Side-chain swaps in a nanobody against a polyhydroxyalkanoic acid system protein

The target is a polyhydroxyalkanoic acid system protein from a Halobacteriovoraceae bacterium, possibly a single domain of it: MDKTIQYDKTANKDEAYEAVKKAITPETIAKFKVSADLDYRDGDKKILAKGKGFELKIDFMEDQLGIDLSLSFMLKPFKPKIIEGLEKQLVRIV

The starting nanobody, numbered sequentially rather than by an antibody scheme: DVQLVESGGGLVQPGGSLRLSCAASESISSLILMAWYRQGPGEQRELVAVISSGGATAYADSVKGRFTISRDNAKNMVYLLMSNLRPEDTAVYYCNRVFAYPWGQGTQVTVSS

The predicted pose of the binder on its target:
Amino acid sequence: MDKTIQYDKTANKDEAYEAVKKAITPETIAKFKVSADLDYRDGDKKILAKGKGFELKIDFMEDQLGIDLSLSFMLKPFKPKIIEGLEKQLVRIV
Amino acid sequence: DVQLVESGGGLVQPGGSLRLSCAASESISSLILMAWYRQGPGEQRELVAVISSGGATAYADSVKGRFTISRDNAKNMVYLLMSNLRPEDTAVYYCNRVFAYPWGQGTQVTVSS
Repeated sequence: MDKTIQYDKTANKDEAYEAVKKAITPETIAKFKVSADLDYRDGDKKILAKGKGFELKIDFMEDQLGIDLSLSFMLKPFKPKIIEGLEKQLVRIV
Repeated sequence: DVQLVESGGGLVQPGGSLRLSCAASESISSLILMAWYRQGPGEQRELVAVISSGGATAYADSVKGRFTISRDNAKNMVYLLMSNLRPEDTAVYYCNRVFAYPWGQGTQVTVSS
């Protein structure tokens, strides 16, 4: 788990999962001009995003979500900055 | 929309140097990762160099030691200084934010004797 974010604006994992699922859509990724394939795993409460050079996994737990970010070799040194950017966006949602 | 325009390409002899420029339509100071990519004849586009907002850099092994990426936030510019150019560096070079699309027109670099 690269980063965890405790829920603030949502009460539980079901609410947090639905809030992030509504915020992270094919339309919103396209709006930010990022290309990624989304996989919503409603049964497991997981969201996966895969693009060229990255794979993002978001696991929704009882009181927090967890982020796992995999990056291609050249981008690995920048993982902390990318995680920081993701955190700033997610804390506004959950 | 941030628009990015590449320039500075041209025909150069092996061993020569070129500096590519990337002009942004808006401030780049908040753009976390900027990069240069290239696409050679019959090749897929590949990542060549990356620079963070804080100035940290990374390079593909094929260009390490020969290419230098830099950014000038005051001028909204990203540069790629290419030295000791080889025929295999021949490609269209593109500037973009990492993970982003669409791509601009690029700038052609041709290394030939």

All structures here are predicted, and every verdict on binding is computed from their interfaces, not measured.

1. What does Leu33Val do in CDR1, where the binder's leucine rests against target Phe78 and Ile82? The variant is a far poorer predicted binder than the template, meaning the best design so far, here the starting nanobody. It cannot be placed reliably on the target. Valine is shorter and branches next to the backbone, so it may fail to reach this hydrophobic pair.

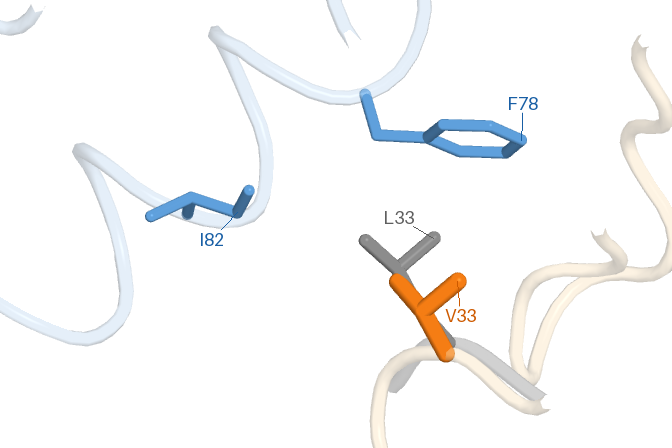
Leu33Val beside target Phe78 and Ile82, with the old side chain gray, the new one orange and target residues blue. Here and below, any dashes link polar atoms that lie close in one sampled model; only those that persist from model to model count as bonds in the text.

2. How does Tyr101Trp fare in CDR3? The tyrosine lies along target Lys33, Val34 and Ser35, with a backbone-to-backbone hydrogen bond to Lys33. The swap gives a poorer predicted binder. Tryptophan only grazes that stretch, the bond disappears, and binder Phe99 loses target Ile82. The larger ring probably unsettles the loop.

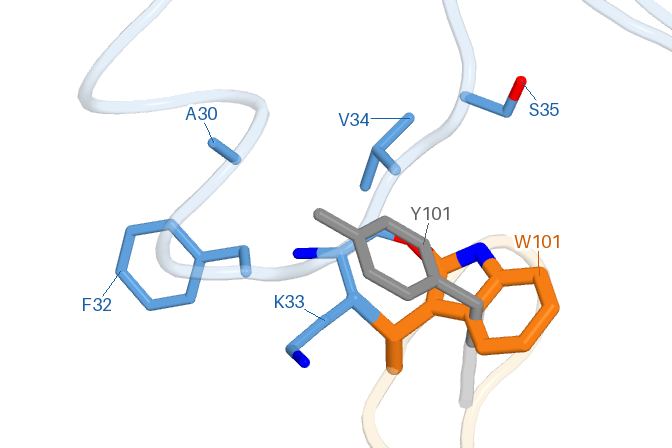
Tyr101Trp with target Lys33, Val34 and Ser35.

3. What happens with Leu33Trp + Tyr59Trp? The leucine contacts target Phe78 and Ile82, while the CDR2 tyrosine just brushes target Met74. This is a far poorer predicted binder, with no dependable docking position. Tryptophan may be too bulky at 33, though either swap could be responsible.

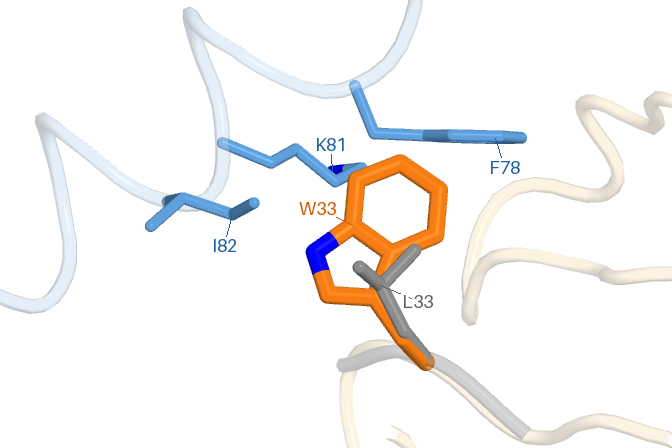
Leu33Trp, laid onto the earlier design's pose, with target Phe78, Lys81 and Ile82.

4. What about Leu33Ile + Thr57Ala, which replaces the same leucine and a CDR2 threonine at the fringe of target Phe78? The pair makes a poorer predicted binder, again of uncertain placement. Isoleucine has leucine's size but branches like valine, suggesting that shape matters at 33, although the alanine's share is unknown.

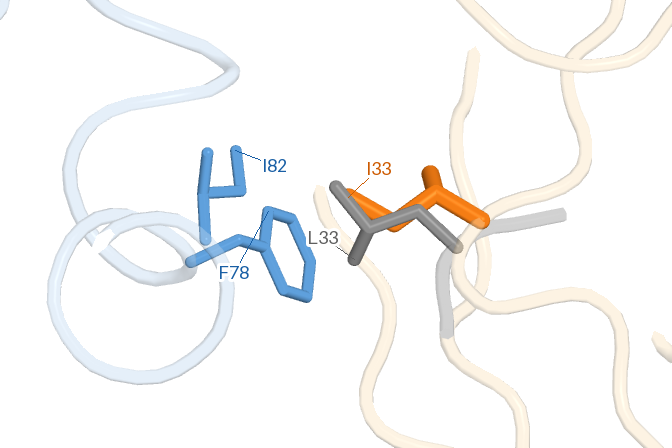
Leu33Ile beside target Phe78 and Ile82.

5. How does CDR3 respond to Val98Leu + Pro102Ile? The valine sits against target Leu75, and the proline hardly meets target Lys33. The result is a poorer predicted binder whose pose is too uncertain to read. A longer side chain could crowd Leu75, or losing proline could loosen the loop.

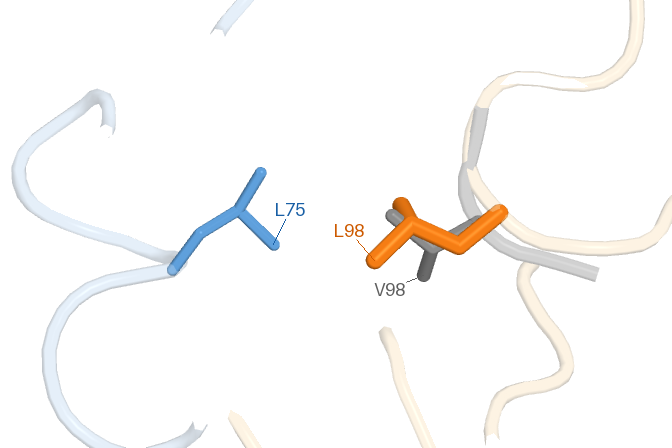
Val98Leu beside target Leu75.

6. What follows from Val50Thr, at a CDR2 valine that nestles against target Leu75 and Phe78? A poorer predicted binder emerges, without a trustworthy pose. Threonine keeps valine's shape but trades a methyl for a hydroxyl, which probably pays a price for shedding water between nonpolar neighbors.

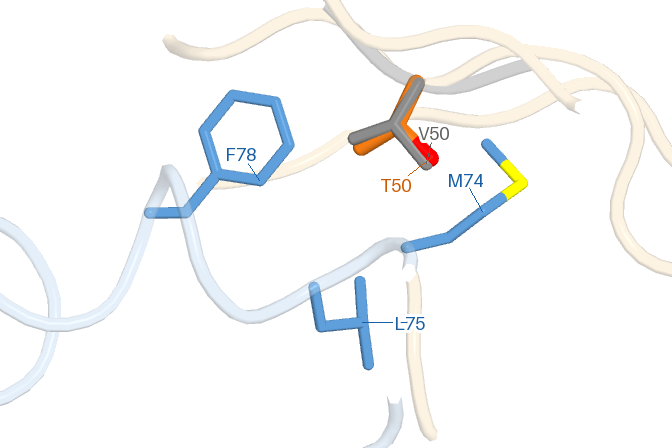
Val50Thr with target Met74, Leu75 and Phe78.

7. What does Ala56Lys + Ala58Thr do in CDR2, where the binder's Ala56 skims target Phe78 and Ala58 rests on it? The variant is a better predicted binder and becomes the template. Lys56 hydrogen-bonds to the backbone of target Pro77 and leans on Phe78. Thr58 bonds to the backbone of target Met74 and contacts Pro77 and Phe78. Both seem to add polar anchors beside a hydrophobic patch, but their contributions cannot be separated.

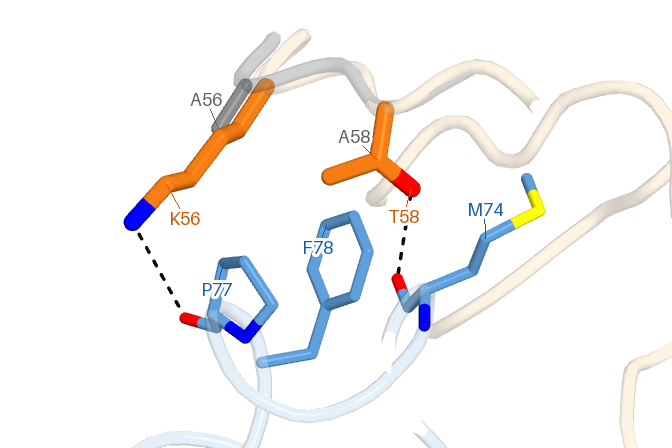
Ala56Lys + Ala58Thr with target Met74, Pro77 and Phe78.

8. How does Arg97Tyr + Tyr101Gly fare in CDR3? The arginine hydrogen-bonds to the backbone of target Phe32, and the tyrosine follows target Lys33 to Ser35, bonding to the Lys33 backbone. Together the swaps yield a better predicted binder, the next template. Tyr97 lies against target Lys33, while Gly101 only skims target Ser35 and Lys52. Binder Glu26 gains a salt bridge to Lys33, and binder Phe99 adds target Val34 and Leu71, although binder Ile32 and Leu33 let go of target Lys81 and Ile82, respectively. The loop appears to reseat, perhaps helped by glycine's flexibility or by removing a positive charge near target lysines.

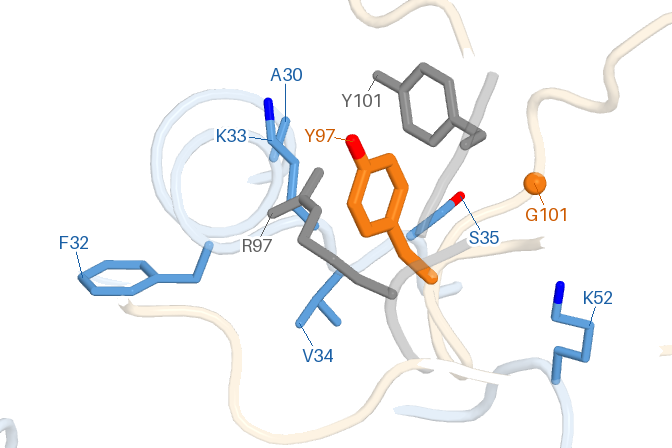
Arg97Tyr + Tyr101Gly with target Phe32, Lys33, Val34, Ser35 and Lys52.

9. What comes of Leu31Lys + Phe99Pro? The CDR1 leucine touches target Lys33. The CDR3 phenylalanine sits among target Val34, Phe54, Leu71, Leu75 and Ile82, and its backbone bonds to that of target Ser35. The variant is a far poorer predicted binder and finds no convincing pose. Proline lacks both the aromatic ring and a backbone NH, and the new lysine may repel target Lys33, so either could hurt.

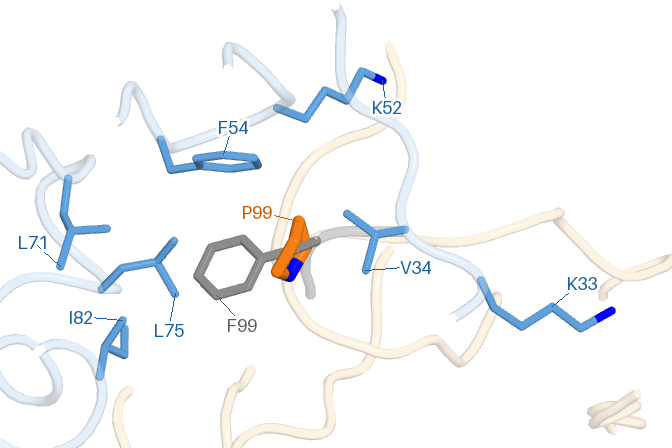
Phe99Pro with target Val34, Phe54, Leu71, Leu75 and Ile82.

10. And Leu33Asp + Phe99Trp, with the leucine now contacting only target Phe78 and the phenylalanine in its hydrophobic pocket? This combination is a poorer predicted binder. Trp99 keeps the pocket contacts and the backbone bond, but Asp33 holds no lasting contact. Binder Ile32 picks up target Phe32, and binder Ala100 meets target Val34 and Ser35, while framework Trp103 leaves target Lys52. A charge facing Phe78 is a plausible cause, though tryptophan is not tested alone.

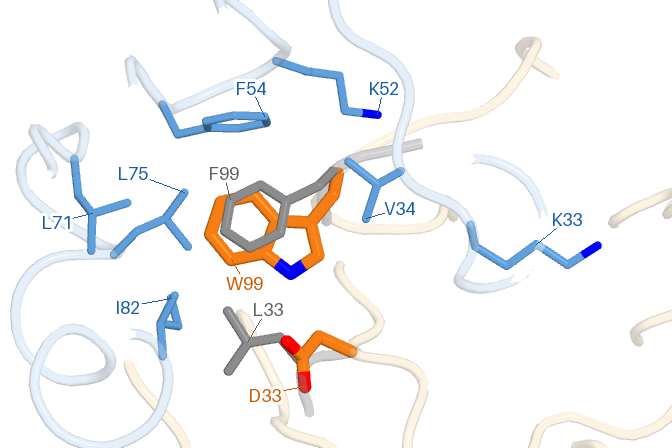
Leu33Asp + Phe99Trp with target Val34, Phe54, Leu71, Leu75 and Ile82.

11. What is the effect of Thr58Tyr, where the threonine bonds to the backbone of target Met74 and touches Pro77 and Phe78? It produces a poorer predicted binder. The ring covers Met74, Pro77 and Phe78, but the hydrogen bond is gone. A short, well-placed hydroxyl seems worth more here than added surface.

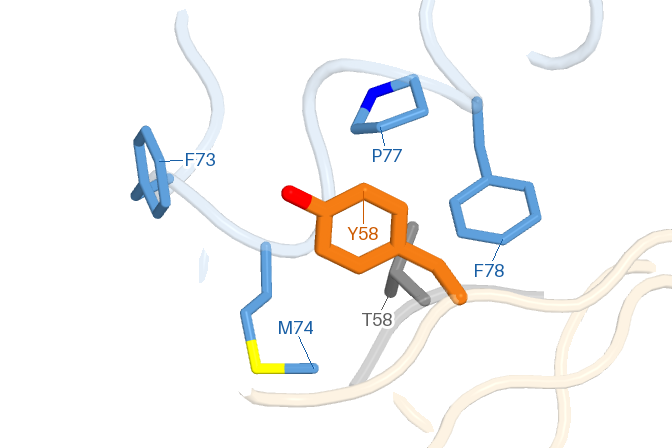
Thr58Tyr with target Met74, Pro77 and Phe78.

12. What if the swap is paired, as Lys56Ile + Thr58Tyr? Besides the threonine, this replaces a lysine that bonds to the backbone of target Pro77 and lies across Pro77 and Phe78. The design is a far poorer predicted binder. Ile56 retains only Phe78, and Tyr58 sits as in step 11, so both hydrogen bonds vanish. Binder Ile32 and Ala60 newly reach target Phe32 and Met74, respectively. The steeper fall than with Thr58Tyr alone suggests that Lys56 contributes too.

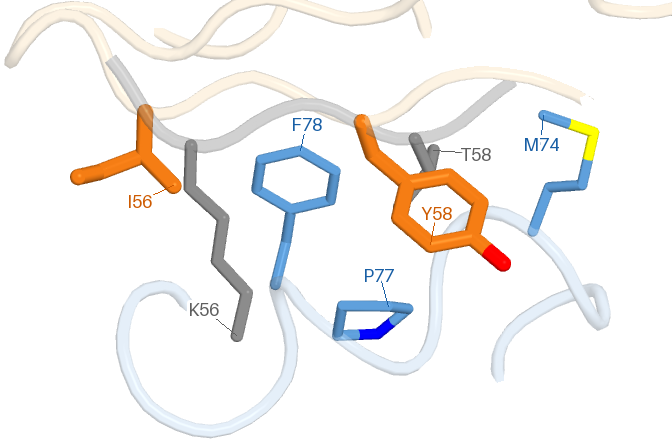
Lys56Ile + Thr58Tyr with target Met74, Pro77 and Phe78.

13. What does Ala100Tyr change in CDR3, where the alanine touches target Lys33 and its backbone hydrogen-bonds to target Lys52? This is a better predicted binder, and it takes over as the template. Tyrosine keeps both interactions, and binder Gly101 gains a backbone hydrogen bond to target Ser35. The ring may offer the long Lys33 side chain a broader surface and steady the loop.

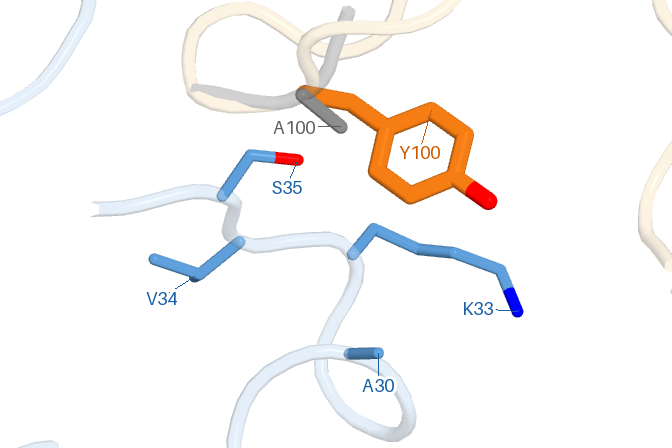
Ala100Tyr with target Lys33, Val34 and Ser35.

14. How does Leu33Ser + Pro102Leu turn out, given that the leucine rests on target Phe78 and the proline just skirts target Ser35? It is a far poorer predicted binder. Ser33 scarcely reaches Phe78, and Leu102 makes no stable contact. Binder Tyr100 and Trp103 both lose their hold on target Lys52. Lost hydrophobic cover and a looser CDR3 are each plausible causes.

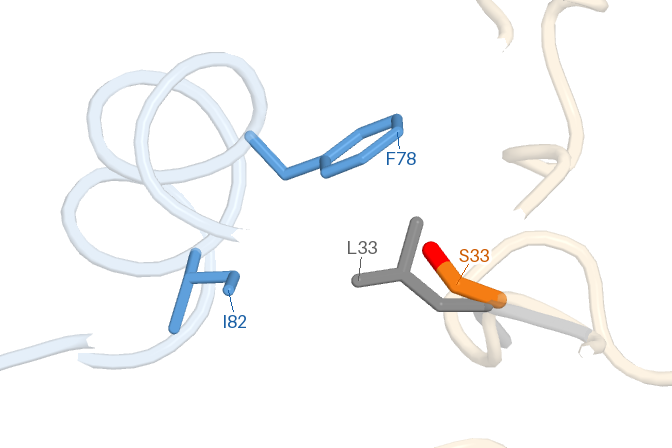
Leu33Ser beside target Phe78 and Ile82.

15. What happens in CDR1 with Leu31Ile + Ile32Tyr? In this template the leucine contacts target Lys81, and the isoleucine only brushes target Lys33. The swaps give a better predicted binder, which is carried forward as the template. Tyr32 spreads over target Phe78, Lys81 and Ile82, while Ile31 merely grazes target Lys33 and binder Lys56 loses its close packing with target Pro77. The ring's fit against the helical surface probably helps, but neither swap is tested alone.

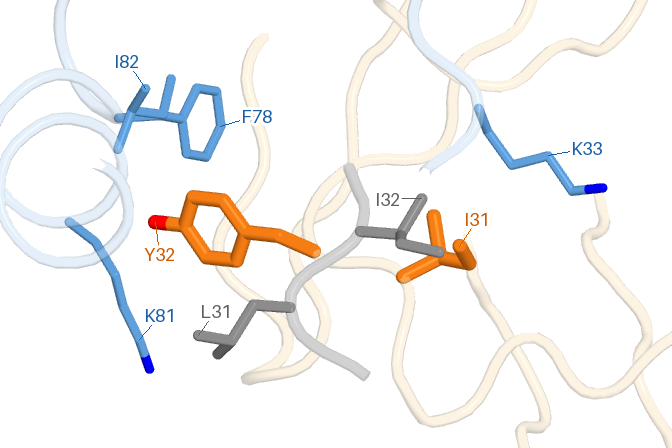
Leu31Ile + Ile32Tyr with target Lys33, Phe78, Lys81 and Ile82.

16. What does Phe99Leu do to the pocket of target Val34, Phe54, Leu71, Leu75 and Ile82 that the binder's ring occupies? With leucine there, the nanobody is a poorer predicted binder. It keeps Val34, Phe54 and the backbone bond to target Ser35, but no longer reaches Leu71, Leu75 or Ile82. The smaller side chain apparently leaves the pocket partly empty.

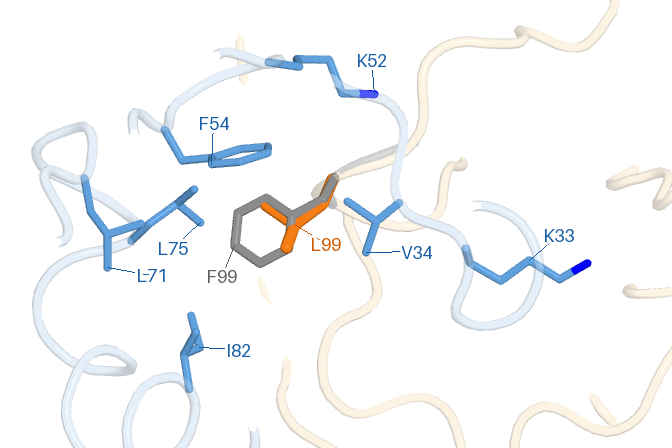
Phe99Leu with target Val34, Phe54, Leu71, Leu75 and Ile82.

17. How does Tyr32Phe + Tyr100Gly compare? Binder Tyr32 covers target Phe78, Lys81 and Ile82, while Tyr100 flanks target Lys33 and bonds through its backbone to target Lys52. The outcome is a poorer predicted binder. The new phenylalanine keeps the same partners, whereas Gly100 trades its interactions for a backbone bond to Lys33. Binder Tyr97 gains a backbone bond to Lys52, and Gly101 loses its bond to target Ser35. This points toward position 100, without excluding a role for the Tyr32 hydroxyl.

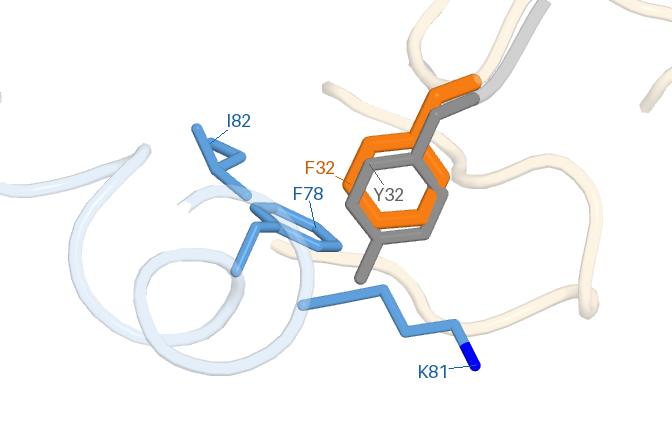
Tyr32Phe with target Phe78, Lys81 and Ile82.

18. What results from Tyr32Asp + Tyr97Lys, replacing the ring over target Phe78, Lys81 and Ile82 and another against target Lys33? The variant is a far poorer predicted binder. Asp32 forms a salt bridge with Lys81 but abandons Phe78 and Ile82, and Lys97 finds no steady partner. Target Lys33 switches its salt bridge from binder Glu26 to Asp1 and engages Gly101 and Pro102. Binder Tyr37 loses target Lys52, and Phe99 loses target Val34. An exposed charge pair probably cannot make up for the lost aromatic packing.

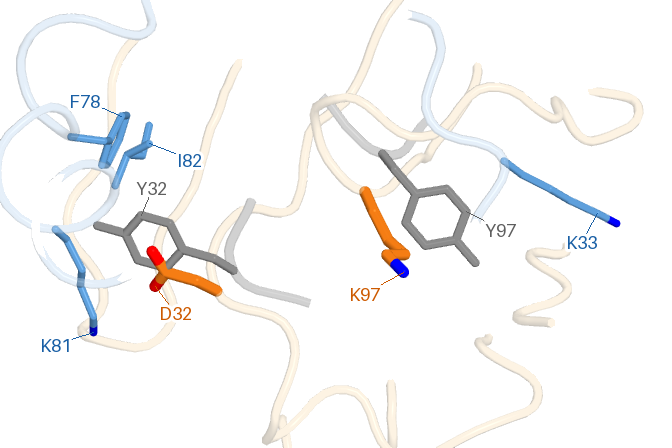
Tyr32Asp + Tyr97Lys with target Lys33, Phe78, Lys81 and Ile82.

19. What does Asn96His + Tyr100His do in CDR3? The asparagine lightly touches target Lys52, and the tyrosine lies against target Lys33 with its backbone bonded to Lys52. These swaps make a far poorer predicted binder. His96 has no consistent contact, and His100 stays against Lys33, bonding to its backbone instead of to Lys52. Binder Ile31 gains Lys33, while framework Tyr37 loses Lys52. A weaker grip on Lys52 may matter, but the contacts do not readily explain so large a drop.

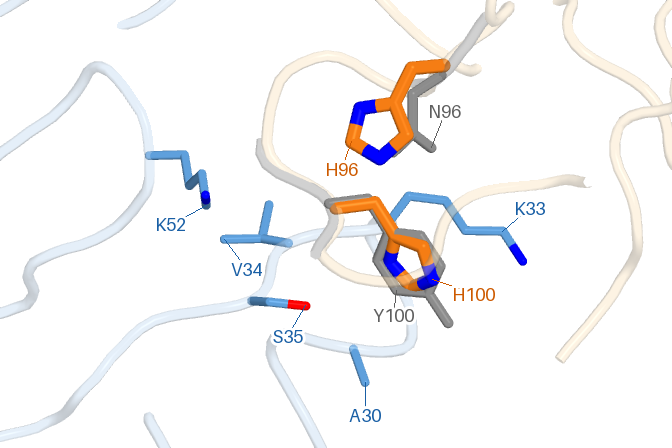
Asn96His + Tyr100His with target Lys33, Ser35 and Lys52.

The best design overall comes from step 15 and carries Leu31Ile + Ile32Tyr + Ala56Lys + Ala58Thr + Arg97Tyr + Ala100Tyr + Tyr101Gly. It is a far better predicted binder than the starting nanobody, with a confidently modelled interface.

Its sequence is: DVQLVESGGGLVQPGGSLRLSCAASESISSIYLMAWYRQGPGEQRELVAVISSGGKTTYADSVKGRFTISRDNAKNMVYLLMSNLRPEDTAVYYCNYVFYGPWGQGTQVTVSS

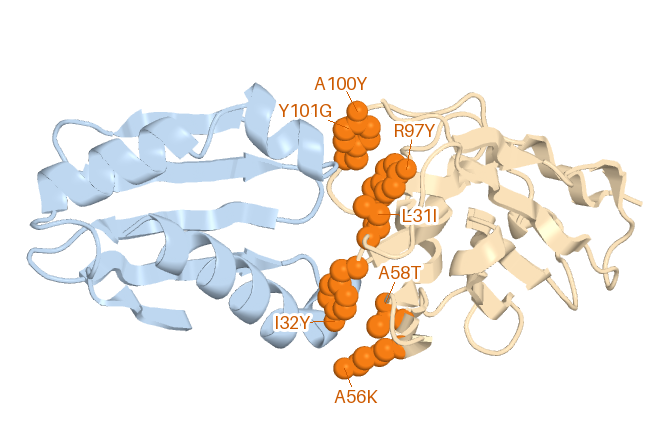
The final complex, with the target pale blue, the binder pale orange and side chains that differ from the start shown as orange spheres.

For this target, the predictions favor a hydrophobic core edged with hydrogen bonds. Binder position 99 calls for a ring, with phenylalanine the best tried, to fill the pocket of target Val34, Phe54, Leu71, Leu75 and Ile82. Binder Leu33, Leu47, Val50 and Val98 give nonpolar cover to the patch of target Met74, Leu75 and Phe78, and an aromatic residue at 32 extends it to Lys81 and Ile82. At the edge, binder Lys56 and Thr58 supply hydrogen bonds to the backbone of target Pro77 and Met74.

Around target Lys33, the favored arrangement has binder tyrosines at 97 and 100, glycine at 101 and a salt bridge from Glu26. The CDR3 backbone bonds to target Ser35 and Lys52, and framework Tyr37 and Trp103 also contact that lysine.

The predictions argue against shrinking binder Phe99, making position 50 polar, giving up the hydrogen bonds at 56 and 58 for nonpolar bulk, or exchanging the rings at 32 and 97 together for charges. They also favor keeping binder Leu33, since every design replacing it is a poorer predicted binder, although only valine is tested alone.